# Mutating a nanobody against ADP-ribosylation factor-like protein 3

The target is ADP-ribosylation factor-like protein 3 from *Aphanomyces astaci*: MISLFWGLWQYLFSKAEVHLLIIGLDYAGKTTLLEQLKTMFGKKAGIPLDKIPPTVGLNIAKVDISRTNVIFWDLGGQERLRAIWSKYYSESHGVVFVVDSSDPARFDEARAALASMLAHPELSDVPLLVLANKSDLDTAQTSAELTARLELDRLAESHQWTQRPISALTTSGIADAVTWFVSAVKQTDRFQAKQQQATNSRV

Starting nanobody (VHH), numbered sequentially: QVQLVESGGGLVRTGGSLRLSCAASGSDLGTLRFKWYRQAPGLQREWIATIYVSGEILYASSVEGRFTGSRENEETVYLYLNNLEPEDTAVYYCEVLNLRTGEQYWGQGTQVTVSS

In silico complex, binder last:
């Protein structure tokens, strides 16, 4: 099981130029976001990702953003495999953290999940995009409240990060956020170092 | 069918300690992820801790450093409540997700009362 997932991961990610992980609590809107990314930037044919059997449980979007091949990987559907998520972390170039901005009762849980992720050694220098989802709802909290409640200034102190309001349902803010993030990721030392490693290990 | 039983609540003075337990029983328990919540009168339910199958434990900021979770085995977890304050007074609930079936279960709760 693990070696089969690892083989699929290597096949998919060896062909993508930028590898982004999508992380966040259940019901934050990650699945809707992935489908919108496919609709907005996806190729209609020639990519077998939409034919992955449901039993694999992979939630992937492979798209073109700003003439860059990007793969988004939502690990949330693979909680049973949480112990091996570190292998996916080490090959990622950036992280997209999705939070439901309309549900302040869950902000502390989201903060704890983010803190745990950022404490992981493989992500110590990772660029971070925080997507404040459901910003179209009247109960959506402000960017300043989210920054304070998620403790972003402290937790991401050593990371390049930004926060953007979006609505995965209406698509508001998505294109601007991901276009900016892909460009920012490509300029990081992390991305350039991993590109050098990939060049050196090609045999 | 899964049943959850919380226990260990009670009345304690400020600064005191309690150990809460949550035990799952029944058939076909599978792989379980546990969470602790609490609810004070008139307030929304508050997430306290998540105990993953992997052994990783996450804590709410309001209790970090004072509360400690542990996993006894596949069906039983504990929550150690230390340095309790009156603000910790609440009904404490255990929630379980069966990762194989996707089914979620809640206990009936155990009362914790912290007196001045």
């Amino acid at each position: 099981m693990i070696s089969l997932f690892w083989g699929l991961w290597q096949y998919l990610f060896s062909k993508a130029e930028v590898h982004l992980l999508i992380i966040g609590l259940d019901y934050a809107g990650k699945t809707t976001l992935l489908e919108q990314l496919k609709t907005m930037f996806g190729k209609k044919a020639g990519i077998p990702l939409d034919k992955i059997p449901p039993t694999v449980g992979l939630n992937i979007a492979k798209v073109d953003i700003s003439r860059t091949n990007v793969i988004f990987w939502d690990l949330g559907g693979q909680e049973r495999l949480r112990a091996i998520w570190s292998k996916y972390y080490s090959e990622s170039h950036g992280v997209v953290f999705v939070v439901d901005s309309s549900d302040p009762a869950r902000f502390d849980e989201a903060r704890a999940a983010l803190a745990s992720m950022l404490a992981h050694p493989e992500l110590s220098d990772v660029p971070l995009l925080v997507l404040a989802n459901k910003s179209d709802l009247d109960t959506a909290q402000t960017s300043a409240e989210l920054t304070a409640r998620l403790e972003l200034d402290r937790l991401a102190e050593s990371h390049q990060w930004t926060q953007r309001p979006i609505s995965a349902l209406t698509t508001s803010g998505i294109a601007d956020a991901v276009t900016w993030f892909v460009s920012a990721v490509k300029q990081t030392d992390r991305f350039q170092a991993k590109q050098q490693q990939a060049t050196n290990s090609r045999v | 069918q899964v049943q959850l039983v919380e226990s260990g609540g009670g009345l304690v003075r400020t600064g005191g300690s309690l150990r809460l337990s949550c035990a799952a029983s029944g058939s076909d328990l599978g792989t379980l992820r546990f969470k602790w919540y609490r609810q004070a009168p008139g307030l929304q339910r508050e997430w306290i801790a998540t105990i993953y199958v992997s052994g990783e434990i996450l804590y709410a900021s309001s209790v970090e450093g004072r509360f400690t979770g542990s996993r006894e085995n596949e069906e039983t977890v504990y929550l150690y409540l230390n340095n309790l304050e009156p603000e910790d007074t609440a009904v404490y609930y255990c929630e379980v997700l069966n990762l194989r079936t996707g089914e979620q279960y809640w206990g009936q709760g155990t009362q914790v009362t912290v007196s001045s």

All structures and effects on binding described here come from computation, and none has been measured.

## CDR2 and the neighbouring loops

Round 1 tests p.Leu58Trp in CDR2, where the leucine rests against the target's helical Ala112 and Ala113. Predicted binding is much weaker. The variant has no reliable docked position, so its contacts are unknown, but an indole may simply be too bulky for this close approach to a helix.

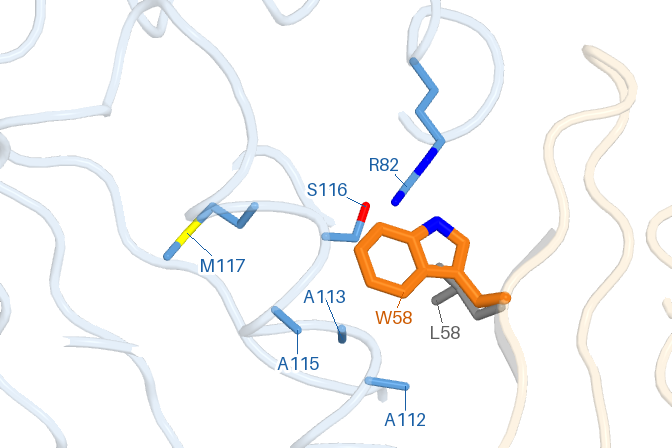
The p.Leu58Trp variant is overlaid on the earlier pose near target Ala112 and Ala113, with the old side chain gray, the new one orange and target residues blue. In every panel, a dashed line is a polar contact in that particular model; the discussion ignores those that don't recur across predictions.

Round 2 combines p.Arg33Gln in CDR1 with p.Glu56Asp and p.Tyr59Arg in CDR2. Arg33 forms a salt bridge with target Glu79, Glu56 pairs with target Arg82 and hydrogen-bonds to Ser116, and Tyr59 only grazes target Arg111 and Ala112. Together they are predicted to diminish binding sharply, and no dependable complex emerges. Removing one charge and shortening another side chain could undo both salt bridges, though the effects cannot be separated.

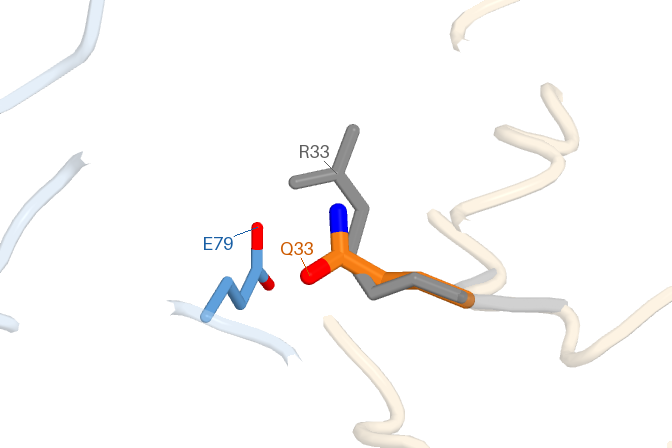
The p.Arg33Gln mutation is shown near target Glu79, with the variant overlaid on the earlier pose.

Round 3 moves to CDR3 with p.Leu99Trp, replacing a leucine that lies against the target's loop residues Glu79 and Arg80. Predicted affinity is lower. Trp99 makes no lasting contact, although the nanobody's Val53 now meets target Glu79. The rigid ring apparently cannot settle where the leucine did.

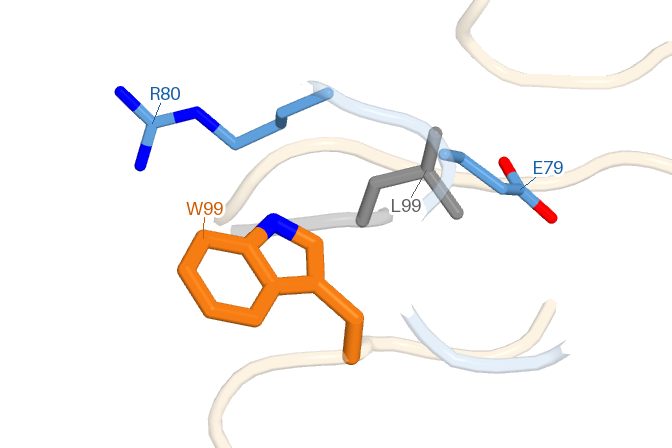
The p.Leu99Trp mutation is shown beside target Glu79 and Arg80.

Round 4 pairs p.Thr50Arg with p.Glu56Asp in CDR2. Thr50 just brushes target Glu109, while Glu56 holds target Arg82 and Ser116. The pair gives far weaker predicted binding, with no trustworthy pose. Arginine near a glutamate looks attractive on paper, but it may not fit in a threonine's space. Asp56 may also fall short of its partners; it is common to rounds 2 and 4, but is not tested alone.

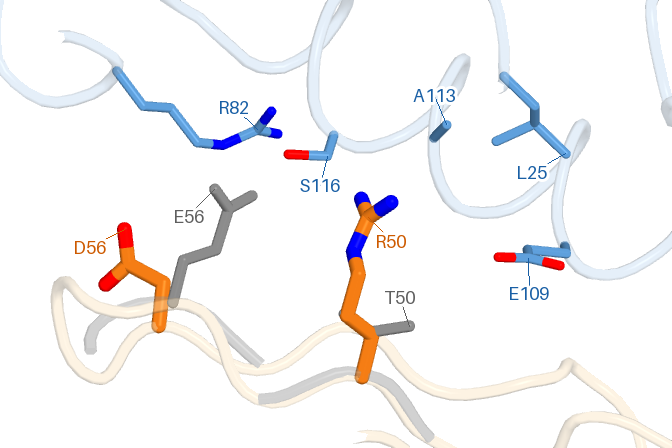
The p.Thr50Arg and p.Glu56Asp variant is overlaid on the earlier pose near target Arg82, Glu109 and Ser116.

Round 5 tries p.Ser54Ala, at a CDR2 serine with no consistent target contact. Predicted affinity is far lower, and the model cannot place the nanobody with confidence. The contacts do not explain this. The hydroxyl might support the loop's shape, but that is a guess.

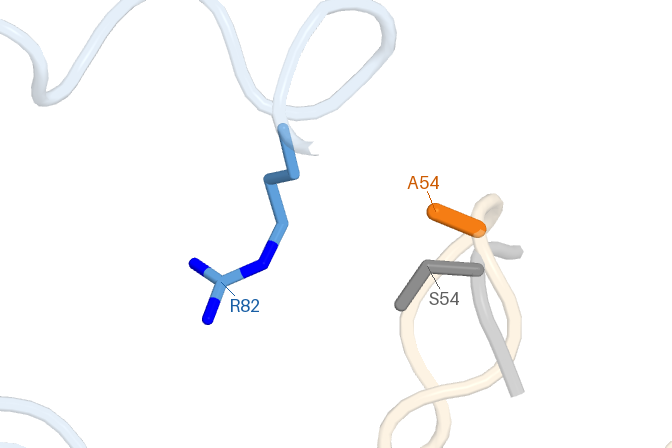
The p.Ser54Ala mutation is shown near target Arg82.

Round 6 returns to the leucine on target Ala112 and Ala113 with p.Leu58Ile. This is predicted to boost binding, and the variant becomes the incumbent, the design that subsequent mutations build on. Ile58 touches the same alanines, so the gain probably comes from shape. Isoleucine is just as large and nonpolar as leucine, but branches nearer the backbone, which may fit the helix better or steady the nanobody's own strand.

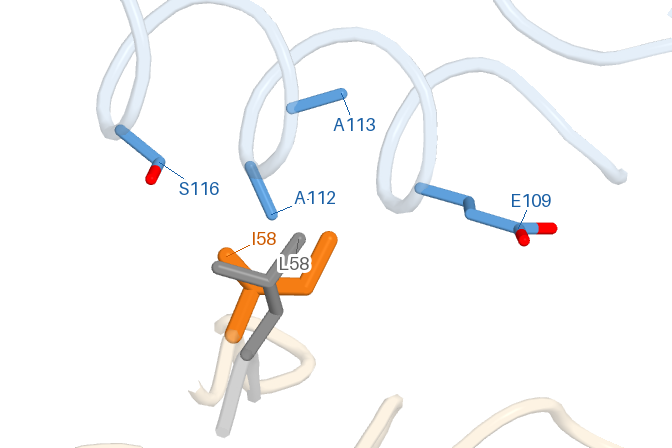
The p.Leu58Ile mutation is shown against target Ala112 and Ala113.

## Around the target's Glu79 and Glu109

Round 7 puts p.Leu99Phe into the incumbent, again replacing the leucine on target Glu79 and Arg80. The result is much weaker predicted binding. Phe99 still touches both residues, so lost contacts are not the explanation. Since tryptophan also does poorly, this spot may prefer an aliphatic side chain to a flat ring. Size alone cannot be the reason, because the smaller ring brings the larger setback.

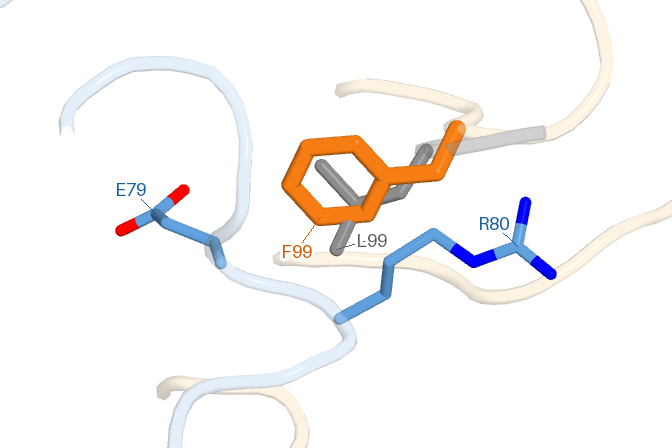
The p.Leu99Phe mutation is shown beside target Glu79 and Arg80.

Round 8 makes p.Tyr52Gln in CDR2, where the tyrosine ring leans on target Glu79 and Arg82. The mutation is predicted to diminish binding greatly, leaving the docking uncertain. A tyrosine offers a broad face to the long side chains of charged residues, and a flexible glutamine probably cannot replace that surface.

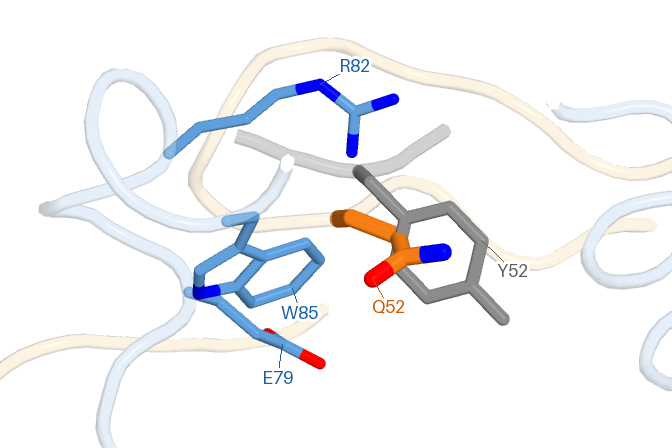
The p.Tyr52Gln mutation is shown near target Glu79, Arg82 and Trp85.

Round 9 brings together p.Thr31Asp and p.Lys35Arg in CDR1 and p.Leu97Tyr in CDR3. Neither Thr31 nor Leu97 is in steady contact, while Lys35 forms a salt bridge with target Glu109 close to the like-charged target Arg106. Predicted affinity is much lower. With three mutations and no credible pose to inspect, the cause cannot be assigned.

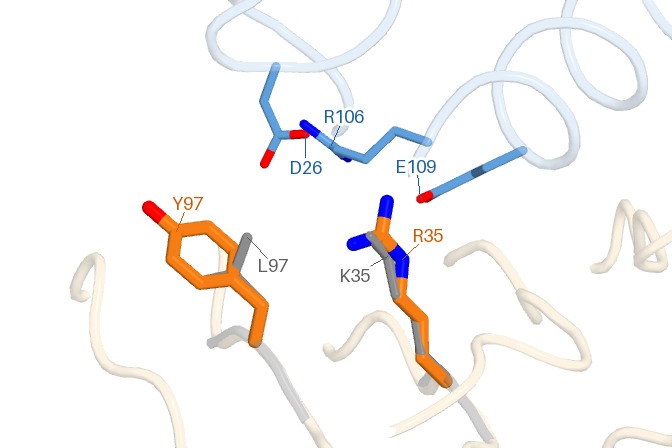
The p.Lys35Arg and p.Leu97Tyr mutations are shown near target Asp26, Arg106 and Glu109, with the variant overlaid on the earlier pose.

Round 10 takes p.Arg33Gln by itself, at the arginine that pairs with target Glu79. Predicted binding is far weaker, and again there is no convincing complex. Glutamine can hydrogen-bond but has no charge and less reach, so the salt bridge is probably an anchor. This mutation alone could account for round 2, although that does not clear the other two.

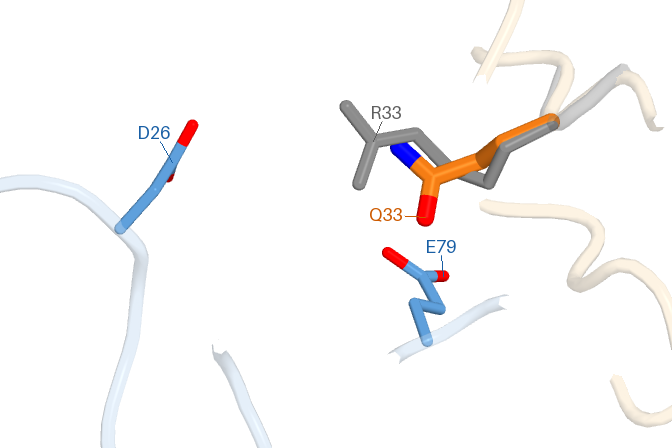
The p.Arg33Gln variant is overlaid on the earlier pose near target Asp26 and Glu79.

Round 11 repeats p.Thr31Asp and p.Lys35Arg, now with p.Gly102Glu in CDR3. Thr31 and Gly102 have no regular partners, and Lys35 sits by target Glu109 and Arg106. Predicted affinity is higher, and all three join Ile58 in the incumbent.

Arg35 forms salt bridges with target Asp26 as well as Glu109, despite remaining near Arg106. Asp31 meets target Arg80, and Glu102 lightly touches target Tyr27. Elsewhere, the nanobody's Thr50 gains a hydrogen bond to target Glu109 and its Val53 contacts Glu79, while its Leu99 loses Arg80. A broad guanidinium spanning two acids is a plausible source of the gain, but no mutation is isolated. The contrast with round 9 suggests that Tyr97 is harmful, Glu102 is helpful, or both.

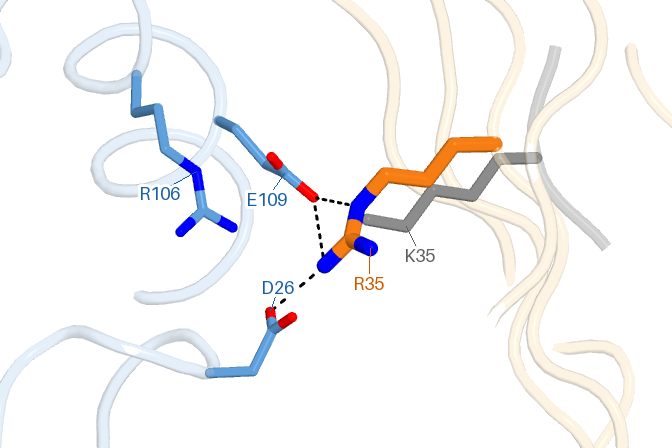
The p.Lys35Arg mutation is shown among target Asp26, Arg106 and Glu109.

## Around the target's Arg80, Arg82 and Asp26

Round 12 introduces p.Gly30Tyr in CDR1 and p.Asn98Leu in CDR3, at positions that make no sustained contact. The two are predicted to boost binding and are carried forward. Tyr30 lies against target Arg80 and hydrogen-bonds to it, while Leu98 stays out of contact. The nanobody's Leu97 now reaches target Asp26, and its Glu102 forms a backbone hydrogen bond with target Tyr27. The gain could come from the tyrosine, from a subtle repositioning of CDR3, or from both.

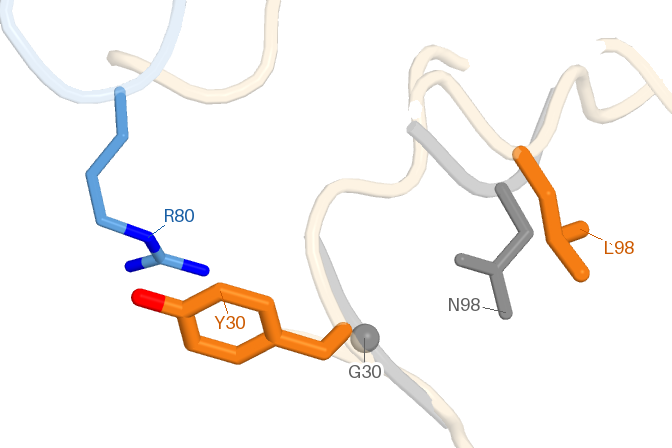
The p.Gly30Tyr and p.Asn98Leu mutations are shown with target Arg80.

Round 13 reworks CDR2 with p.Tyr52Trp, p.Glu56Asn and the reversion p.Ile58Leu. Tyr52 contacts target Glu79 and Arg82, Glu56 engages target Arg82 and Ser116, and Ile58 covers target Ala112 and Ala113. Predicted binding is much weaker than the incumbent's. Trp52 only skims target Glu79 and Asn56 only skims Ser116, so neither holds Arg82. Leu58 keeps the alanines, but Tyr30 loses target Arg80. Letting go of Arg82 probably matters, and round 6 suggests that the reversion adds to the cost.

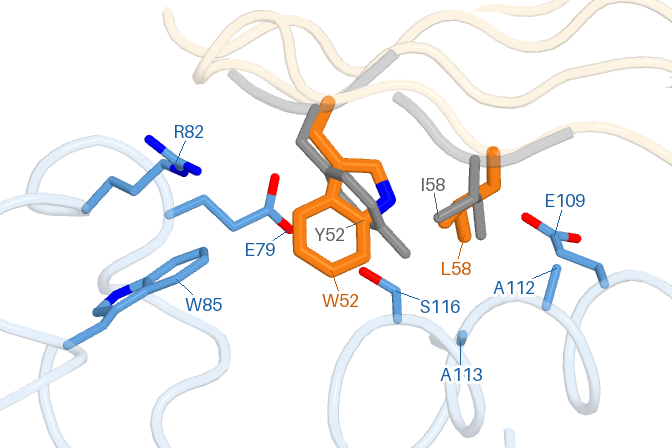
The p.Ile58Leu and p.Tyr52Trp mutations are shown near target Glu79, Arg82, Ala112 and Ala113.

Round 14 tests p.Tyr30Asp, replacing the ring that rests on and hydrogen-bonds to target Arg80. Predicted affinity is essentially unchanged, and the incumbent keeps its tyrosine. Asp30 hardly reaches the arginine, so the tyrosine's contacts appear dispensable. A nearby negative charge may compensate for them, or the gain in round 12 may owe more to Leu98 or to replacing a flexible glycine.

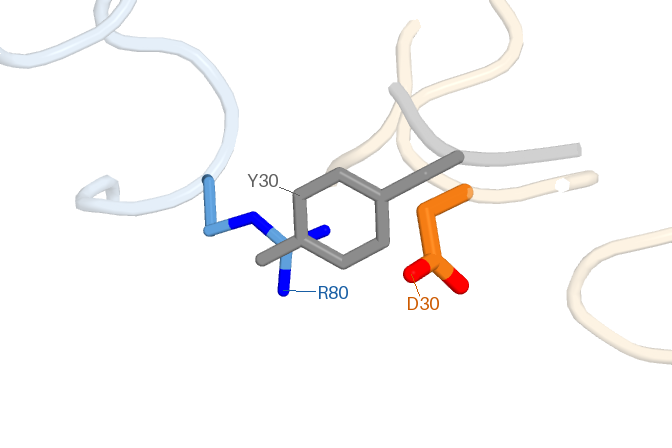
The p.Tyr30Asp mutation is shown near target Arg80.

Round 15 couples p.Tyr30Arg with p.Arg35Met. Tyr30 sits on target Arg80, and Arg35 bridges target Asp26 and Glu109. This combination is predicted to diminish binding severely, and no stable placement is found. Methionine cannot form the salt bridges, and Arg30 would bring positive charge toward target Arg80. Either could be responsible.

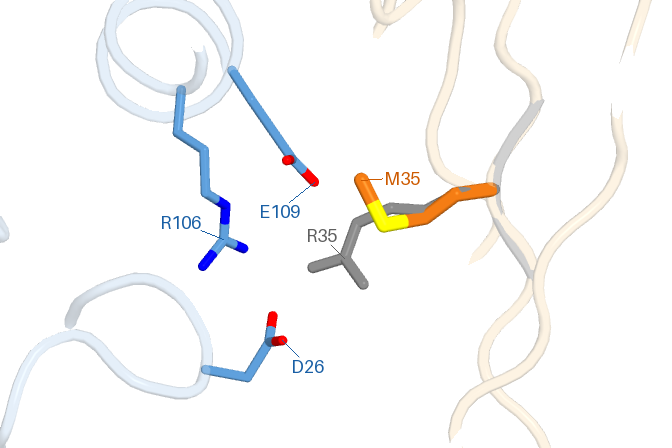
The p.Arg35Met mutation is shown near target Asp26, Arg106 and Glu109, with the variant overlaid on the earlier pose.

Round 16 combines p.Asp31Glu, p.Leu97Tyr and p.Leu99His. In the incumbent, Asp31 has a salt bridge with target Arg80, Leu97 touches target Asp26, and Leu99 touches target Glu79. Predicted affinity is lower. Glu31 keeps the salt bridge and Tyr97 contacts target Asp26 and Tyr27, but His99 shifts to target Gly76 and Tyr30 loses target Arg80. Rings at 97 and 99 have each appeared in earlier setbacks, which makes them suspects, although the longer Glu31 could also displace Tyr30.

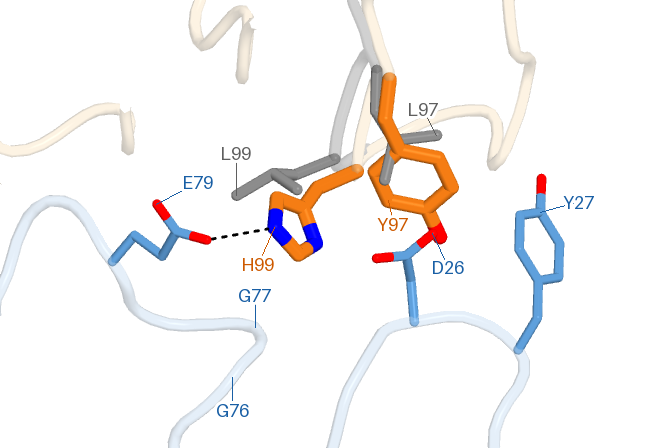
The p.Leu99His and p.Leu97Tyr mutations are shown near target Asp26, Tyr27, Gly76 and Glu79.

## The interface as a whole

The best design is the incumbent from round 12, carrying p.Gly30Tyr, p.Thr31Asp, p.Lys35Arg, p.Leu58Ile, p.Asn98Leu and p.Gly102Glu. Its predicted binding is far stronger than the starting nanobody's, and its interface is modelled with confidence.

Its sequence is: QVQLVESGGGLVRTGGSLRLSCAASGSDLYDLRFRWYRQAPGLQREWIATIYVSGEIIYASSVEGRFTGSRENEETVYLYLNNLEPEDTAVYYCEVLLLRTEEQYWGQGTQVTVSS

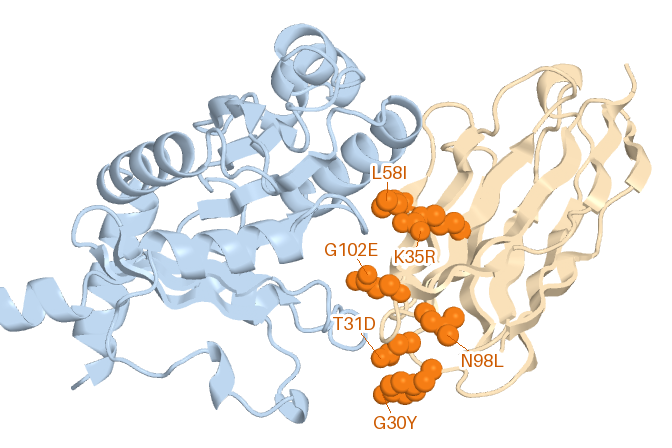
The final complex is shown with the target pale blue, the nanobody pale orange and the side chains that differ from the start as orange spheres.

The predictions favor a binder that matches this target's mixed charges. The target's Asp26, Glu79 and Glu109 call for long, positive side chains, supplied by Arg33 and Arg35, with the clearest evidence for Arg33. Target Arg80 pairs with the nanobody's Asp31 and framework Glu74, and target Arg82 with its Glu56. Position 30 accepts tyrosine or aspartate about equally.

Shape matters alongside charge. The predictions favor isoleucine at 58 against target Ala112 and Ala113, tyrosine at 52 across target Glu79 and Arg82, and leucine at 99 beside target Glu79. The framework's Trp47 and Ser61 also hold the target helix around Asp108, though neither is varied.

The mutations to avoid are tryptophan at 58, aromatic rings at 99, glutamine at 33 or 52, and alanine at 54, whose serine touches target Arg82 in the final model. Shortening or neutralizing Glu56, removing the charge at 35, and placing arginine at 30 or 50 or tyrosine at 97 also look unfavorable in the predictions, but that evidence comes only from combinations.